The target is an ANTAR domain-containing protein from Mesorhizobium.

Target sequence: MDESPDPTPFPPPIITQEAQERWASLPGDRHLQIALKREDLDHLFLSIRECIIGQGDLANTVQALSHGNTEAAQKFFDAAQLHQRNAIEQIDRLVLHAMTTATPV

Starting minibinder sequence: DDDFFDDDDDDDDDDDDDRQKSLLKEAKKFLKGQHRIAMKAIDKGMKIFEEASKNDDDDEDVEEALEYLLELVDFFFKQFDSNEKLIAKLLKR

Here is the predicted structure of the unmutated complex.
Amino acid sequence: MDESPDPTPFPPPIITQEAQERWASLPGDRHLQIALKREDLDHLFLSIRECIIGQGDLANTVQALSHGNTEAAQKFFDAAQLHQRNAIEQIDRLVLHAMTTATPV
Amino acid sequence: DDDFFDDDDDDDDDDDDDRQKSLLKEAKKFLKGQHRIAMKAIDKGMKIFEEASKNDDDDEDVEEALEYLLELVDFFFKQFDSNEKLIAKLLKR
């Protein structure tokens, strides 16, 4: 039985197996140092922004439901989920940086 | 009166309708409270970051700002998960 060559529809995980293996190789009983550039902090700011937009879309979902507009409510709910997914991806990029750059001190 | 209260007329005796109206009212109240908490937390996080950027390369101030902002994101993720589950129930009736 030949499996389809179709690649997995999931986007590749941001936190790679290589990063996880590096993280696991670090000593668990020592302090770690992580250098952060301003652009690494942008991941955090973008995550916060996406969270706020997603929360607003959840509120818009409830508002649309209170007016009996189920179609608009579903659209707002889908948008909220997308923004939450984006917020998680930004945190994963920051975690990737930490996993790939942490050094024992 | 608000549009929400205009939709919540009480001349209906159906118990299922009352449960739906109660769920929408609780969801709205919860989201308003979370919004207020989120705005206060963002204001605090931005003030911590602003103070850190004024210091002459004090790494401890930057670490404090980062820790606070990460705690804020964790709070938002948990609140979104709770809100999403509630609202999904409302969408399915």
């Amino acid at each position: 039985m030949d499996e389809s060559p179709d690649p997995t529809p999931f986007p590749p995980p941001i936190i790679t197996q290589e990063a996880q293996e590096r993280w696991a190789s670090l000593p668990g009983d020592r302090h770690l140092q992580i250098a952060l550039k301003r652009e690494d902090l942008d991941h955090l700011f973008l995550s916060i922004r996406e969270c706020i937009i997603g929360q607003g879309d959840l509120a818009n979902t409830v508002q649309a439901l209170s007016h009996g507009n189920t179609e608009a409510a579903q659209k707002f709910f889908d948008a909220a989920q997308l923004h939450q997914r984006n917020a998680i991806e930004q945190i994963d990029r920051l975690v990737l940086h930490a996993m790939t750059t942490a050094t024992p001190v | 009166d608000d549009d929400f209260f205009d939709d919540d007329d009480d001349d209906d005796d159906d118990d299922d309708d009352d449960r739906q109206k109660s769920l929408l009212k609780e969801a709205k109240k919860f989201l308003k409270g979370q919004h207020r908490i989120a705005m206060k937390a963002i204001d605090k996080g931005m003030k911590i970051f602003e103070e850190a950027s004024k210091n002459d390369d004090d790494d401890e101030d930057v670490e404090e700002a980062l820790e606070y902002l990460l705690e804020l994101v964790d709070f938002f993720f948990k609140q979104f998960d709770s809100n999403e589950k509630l609202i999904a129930k409302l969408l399915k009736r």

All structures and effects on binding described here come from computation, and none has been measured.

The first trial applies Leu66Ile + Phe76Leu + Phe77Ile to the binder's third helix. Leu66 touches target Leu41, Phe76 lies against Cys51 and Ile52, and Phe77 spans Cys51, Ala87, Ile88 and Ile91. The combination is predicted to improve binding and becomes the current lead. Ile66 retains Leu41, Leu76 retains Cys51, and Ile77 meets Ile88 while forming a backbone hydrogen bond with target Gln84. Smaller aliphatic side chains may fit here more easily than two neighboring rings, although no single mutation can be credited.

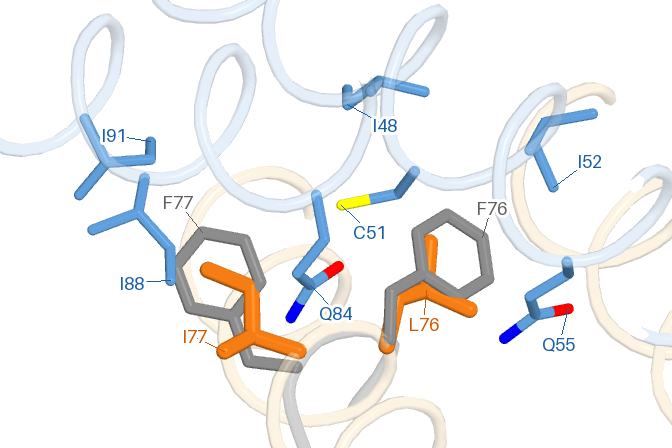
Phe77Ile and Phe76Leu near target Cys51, Ile52, Gln84 and Ile88, with old side chains gray, new ones orange and target residues blue. Each close-up shows one of several predicted models, with close polar atoms joined by dashes; the text follows the consensus of the predictions, so the two can differ.

Next comes Asn83Arg + Ile87Asp + Arg93Asp. Binder Asn83 grazes target Leu58, Ile87 sits among Leu58, Thr61, Val62 and Phe77, and Arg93 has no persistent contact. Binding is predicted to diminish sharply, and no reliable bound arrangement emerges. The likeliest cause is Asp87, since burying a carboxylate in a largely nonpolar pocket is costly.

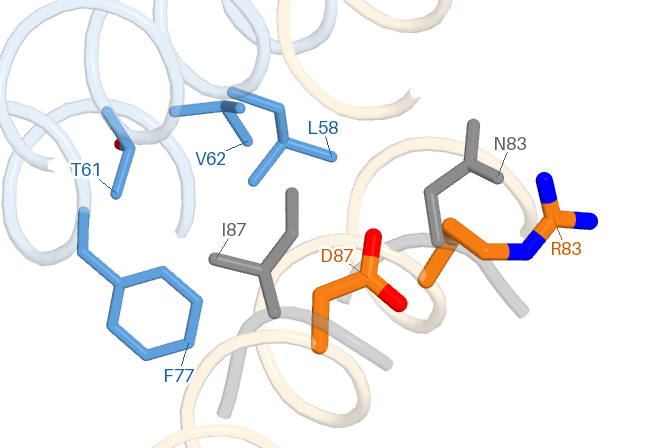
Ile87Asp and Asn83Arg, overlaid on the earlier design's pose, beside target Leu58, Thr61, Val62 and Phe77.

In Leu24Arg + Lys32Phe + Ala88Glu + Leu90Gln, the original Leu24 covers target Val62, Leu65 and Ser66, Lys32 meets Ala59, Ala88 meets Phe77, and Leu90 brushes Leu65. These mutations are predicted to impair binding. The binder shifts, Arg24 only skims Leu65 and Ser66, and the other three positions lose steady contact. Charged and polar groups probably cover these nonpolar surfaces poorly.

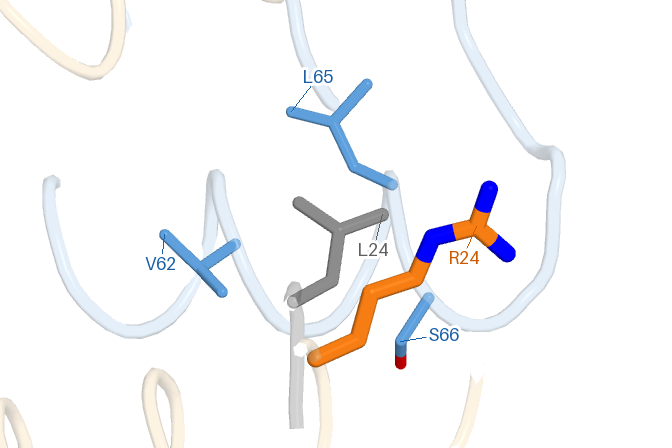
Leu24Arg beside target Val62, Leu65 and Ser66.

Ile77Gln alone replaces the binder residue that touches target Ile88 and makes the backbone hydrogen bond with Gln84. It is predicted to diminish binding. The glutamine lies near Ser47, Cys51, Gln84, Ala87, Ile88 and Ile91 but engages none closely, and the hydrogen bond disappears. This mostly hydrophobic pocket apparently offers an amide little in return for shedding its water.

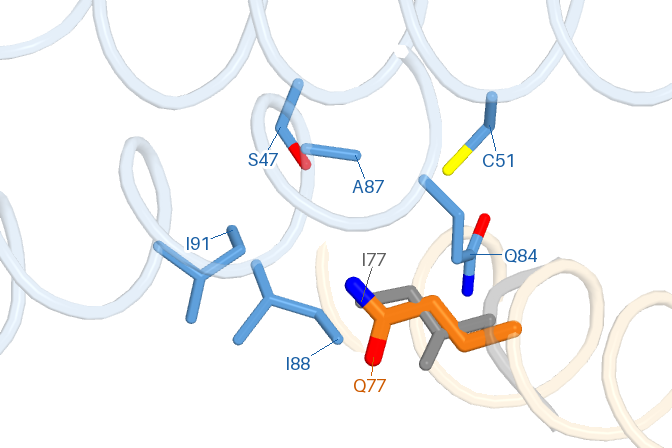
Ile77Gln among target Ser47, Cys51, Gln84, Ala87, Ile88 and Ile91.

Leu24Ala + Lys28Tyr + Leu76Phe alters binder contacts with target Val62, Leu65 and Ser66 (Leu24), Val62 and Gln63 (Lys28), and Cys51 (Leu76). The set is predicted to impair binding. Ala24 no longer reaches Val62, Tyr28 adds Ala59, and Phe76 still touches Cys51, while binder Leu90 settles against Leu65. Lost coverage at 24 or renewed bulk at 76 could outweigh these gains.

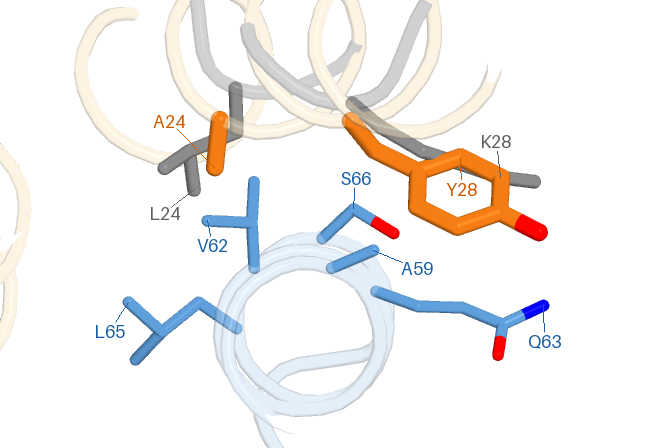
Leu24Ala and Lys28Tyr facing target Ala59, Val62, Gln63, Leu65 and Ser66.

The following trial is Met39Gln + Phe49Tyr + Leu70Val + Arg93Leu. Binder Met39 rests on target Ile52, Phe49 on Leu41 and Phe45, and Leu70 on Leu44, while Arg93 has no stable partner. Predicted binding is essentially unchanged, so the current lead stays. Each replacement keeps the same contacts, or lack of them, which suggests some latitude in size and polarity at these positions.

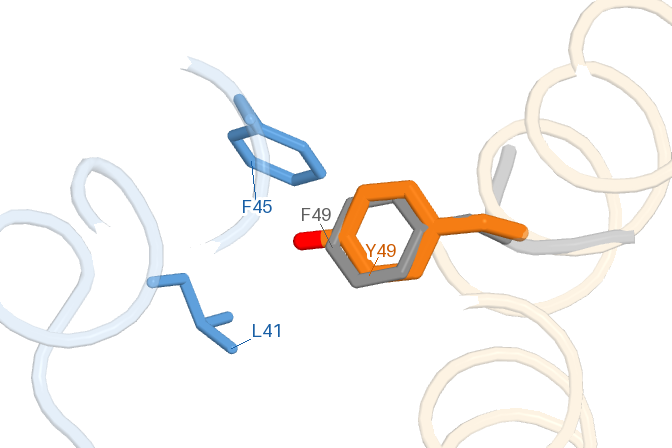
Phe49Tyr against target Leu41 and Phe45.

Leu76Tyr changes only the binder leucine lying against target Cys51. The mutation is predicted to impair binding. Tyrosine reaches Gln55 as well as Cys51, but the binder adopts a different pose. The ring may be too large for the original fit, which would also agree with both trials that exchange leucine and phenylalanine here.

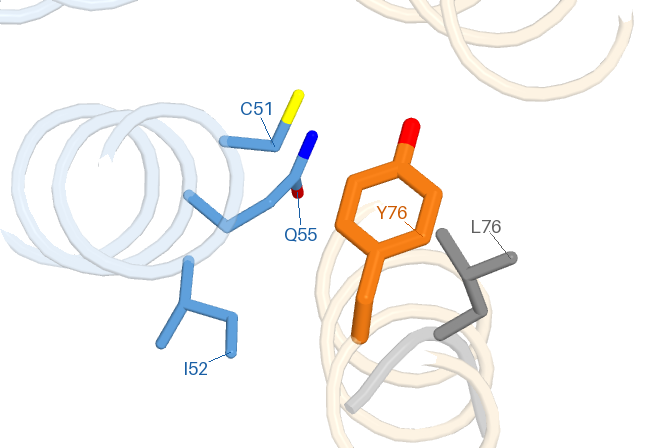
Leu76Tyr near target Cys51, Ile52 and Gln55, with the old binder overlaid on the new pose.

Leu31Asn concerns a residue in the binder's second helix that covers target Leu58, Ala59 and Val62. Binding is predicted to diminish. Asn31 retains only Ala59, and along the same helix Leu24, Lys28 and His35 lose target Leu65, Gln63 and Ile52, respectively. Binder Asn83 gains Leu58 and Leu90 gains Leu65, apparently without compensating. The leucine thus seems to seat a whole stretch of helix on a nonpolar patch.

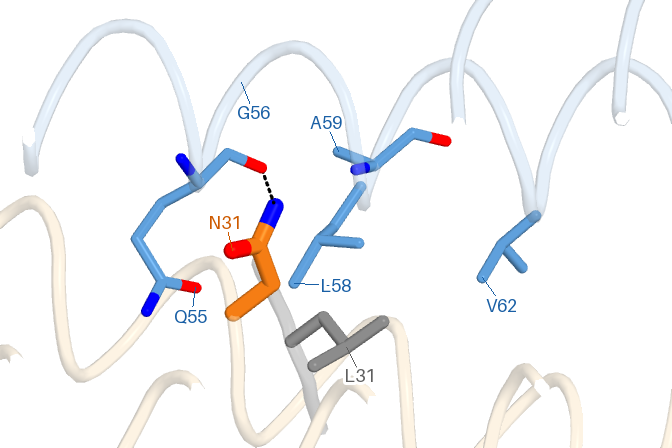
Leu31Asn beside target Gln55, Gly56, Leu58, Ala59 and Val62.

Leu24Phe + Leu76Asn + Leu91Phe replaces three binder leucines. The first touches target Val62, Leu65 and Ser66, the second Cys51, and the third Thr61, Leu65, Ala73 and Phe77. Together the mutations are predicted to impair binding severely, and the complex cannot be modelled with confidence. Two rings may crowd Leu65 while the asparagine removes nonpolar contact, but these effects cannot be separated.

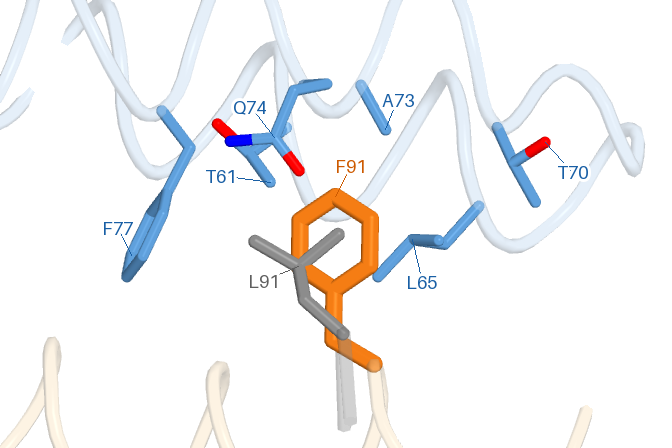
Leu91Phe with target Thr61, Leu65, Thr70, Ala73, Gln74 and Phe77.

Ile87Val removes one carbon from the binder side chain enclosed by target Leu58, Thr61, Val62 and Phe77. This is predicted to boost binding, and the variant becomes the current lead. Valine keeps all the same partners, so the contacts alone do not explain the gain. A slightly smaller hydrophobic group may fill the pocket with less strain.

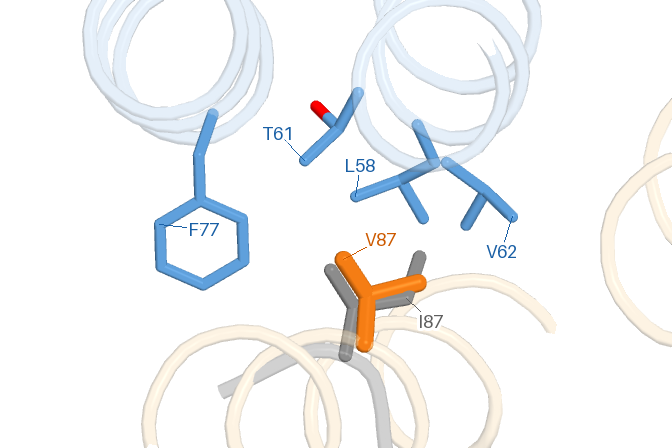
Ile87Val among target Leu58, Thr61, Val62 and Phe77.

In Tyr68Asp + Asp74Tyr + Leu91Met, binder Tyr68 and Asp74 start without lasting contacts, whereas Leu91 meets target Thr61, Leu65, Ala73 and Phe77. The trial is predicted to leave binding about the same and is not carried forward. Positions 68 and 74 stay off the interface, and Met91 exchanges Ala73 for Gln74, plausibly serving as a flexible stand-in for leucine.

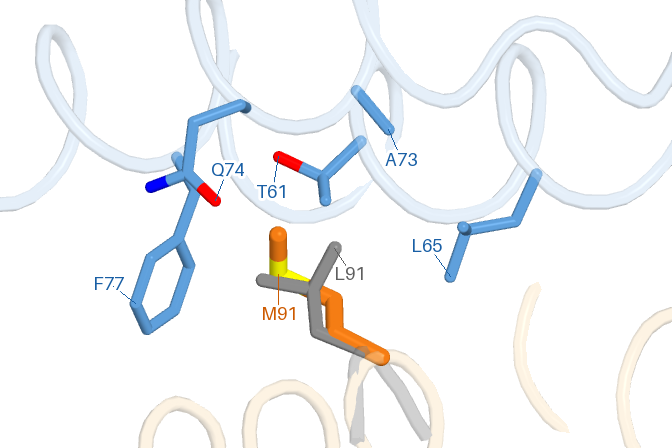
Leu91Met near target Thr61, Leu65, Ala73, Gln74 and Phe77.

Lys21Gln + Lys28Phe + Ile42Val + Ile77Leu follows. Binder Lys21 has no steady partner, Lys28 touches target Val62 and Gln63, and Ile42 touches Ile48 and Ile52. Ile77 contacts Ile88 and Gln84, with a backbone hydrogen bond to the latter. The combination is predicted to improve binding, and all four mutations enter the current lead. Gln21 hydrogen-bonds to the backbone of Ser66, Phe28 adds Ala59, Val42 keeps both isoleucines, and Leu77 moves to Cys51. Binder Asn83 also takes over from Gln79 in hydrogen bonding to target Gln55. Broader nonpolar coverage at 28 may help, although Tyr28 made the same contacts in an unfavorable combination, and no mutation is isolated here.

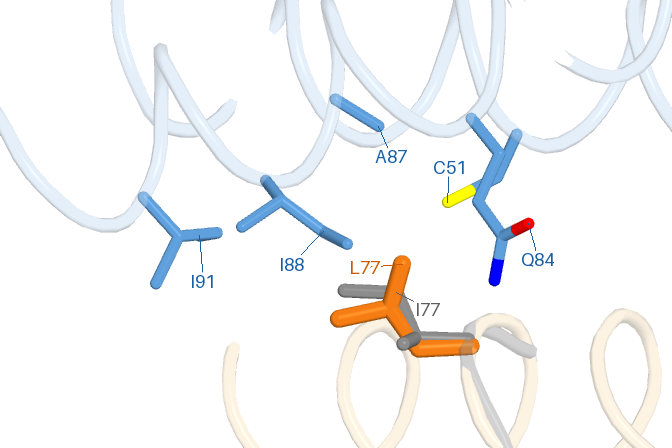
Ile77Leu among target Cys51, Gln84, Ala87, Ile88 and Ile91.

Glu50Tyr changes a binder residue with no sustained target contact. Predicted binding holds roughly level, and the mutation is not retained. The tyrosine also finds no partner. The hydrogen bond between binder Gln21 and target Ser66 disappears, suggesting that it contributes little.

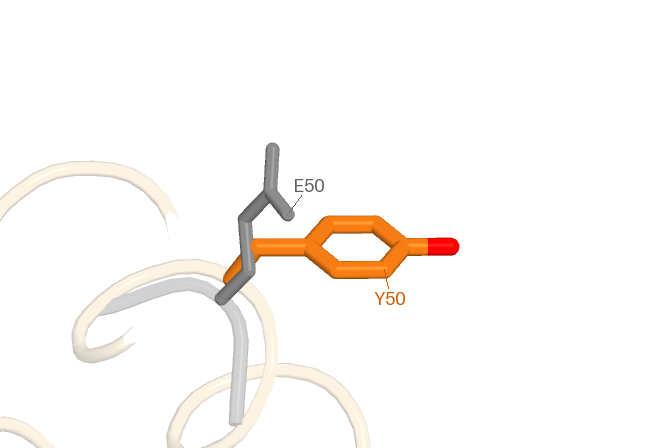
Glu50Tyr, with no target residue close enough to be drawn.

With Lys32Leu + Met46Phe + Glu84Gln, the binder residues replaced are Lys32, now just brushing target Ala59, Met46, resting on Phe45, and Glu84, which lies against Phe77 and hydrogen-bonds to Gln81. Binding is predicted to diminish. Leu32 makes no steady contact and Phe46 keeps Phe45. The new Gln84 touches Leu58 and Phe77 but loses the bond to Gln81, while binder Phe80 gains Gln55. Loss of the carboxylate, a strong hydrogen-bond acceptor, is one plausible explanation.

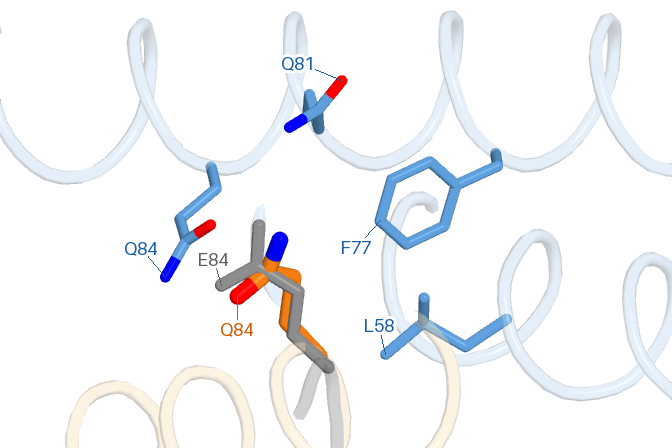
Glu84Gln beside target Leu58, Phe77, Gln81 and Gln84.

Leu91Met is then tried alone, the binder's leucine again contacting target Thr61, Leu65, Ala73 and Phe77. It is predicted to have little effect on binding, and leucine stays. Methionine keeps Thr61 and Phe77 and trades the others for Gln74, while binder Phe28 loses Val62. The site appears to accept either hydrophobic side chain.

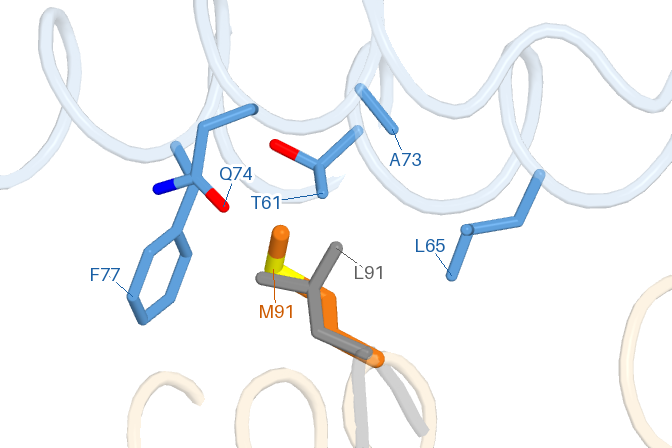
Leu91Met with target Thr61, Leu65, Ala73, Gln74 and Phe77.

Phe28Ile + Leu76Glu + Gln79Met + Phe80Val involves both contacting helices. Binder Phe28 covers target Ala59, Val62 and Gln63, Leu76 meets Cys51, Gln79 grazes Gln55, and Phe80 spans Gly54, Leu58, Ala80 and Gln84. The set is predicted to impair binding greatly. Ile28 loses Ala59, Glu76 keeps Cys51 and hydrogen-bonds to Gln55, and Met79 still only grazes Gln55. Val80 touches Cys51, Gln55 and Gln84, abandoning Gly54, Leu58 and Ala80. Binder Leu72 replaces Leu69 against Ile48, and Leu90 gains Val62. Valine probably cannot fill the hollow left by the target's small glycine and alanine, and one new hydrogen bond may not repay burying a charge at 76.

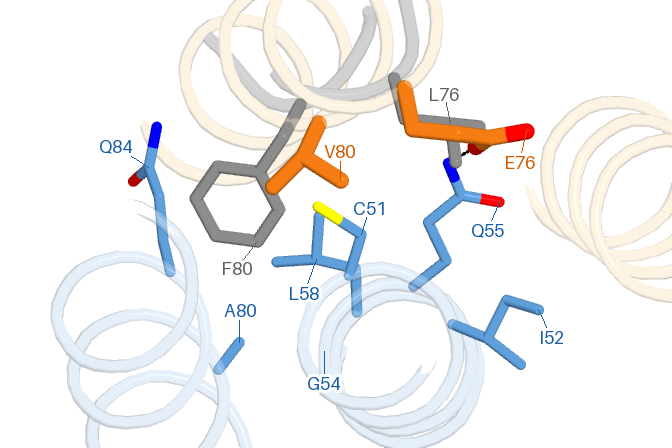
Phe80Val and Leu76Glu near target Cys51, Gly54, Gln55, Leu58, Ala80 and Gln84.

The best design overall carries Lys21Gln + Lys28Phe + Ile42Val + Leu66Ile + Phe76Leu + Phe77Leu + Ile87Val. Its interface is modelled with confidence, and it is predicted to bind far better than the starting design.

Final sequence: DDDFFDDDDDDDDDDDDDRQQSLLKEAFKFLKGQHRIAMKAVDKGMKIFEEASKNDDDDEDVEEAIEYLLELVDFLLKQFDSNEKLVAKLLKR

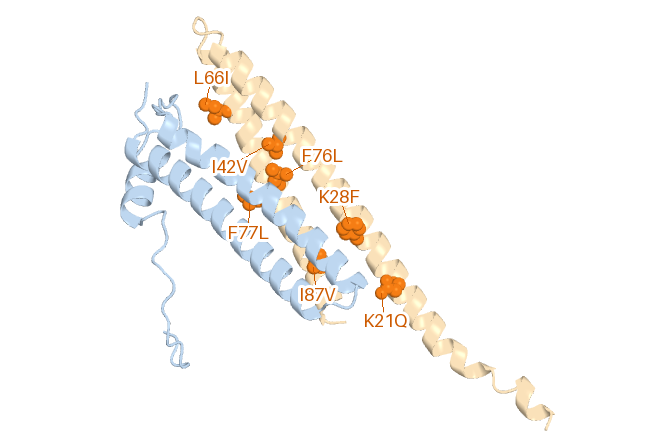
The final complex, with the target pale blue, the binder pale orange and side chains that differ from the start as orange spheres.

For this target, the predictions favor two helices presenting a long, closely fitted hydrophobic face. Binder Leu24, Phe28 and Leu31 cover the target from Ala59 to Ser66, with the clearest evidence for leucine at 31. Near target Cys51, positions 76 and 77 suit medium aliphatic residues. Position 87 prefers valine to isoleucine, and 91 accepts leucine or methionine against target Phe77. Binder Val42, Phe49, Ile66, Leu69, Leu70 and Val73 extend the face over target Leu41, Leu44, Phe45 and Ile48, with some freedom at 49 and 70. On evidence from combined mutations only, a large ring is worth keeping at 80, as is Glu84 for its hydrogen bond to target Gln81.

The predictions disfavor polar amides at binder positions 31 and 77 and tyrosine at 76. Less directly, they argue against charges at 24, 76 and 87 and against shrinking 24 or 80. Mutations away from the interface, as at 50, 68 and 74, are expected to offer little.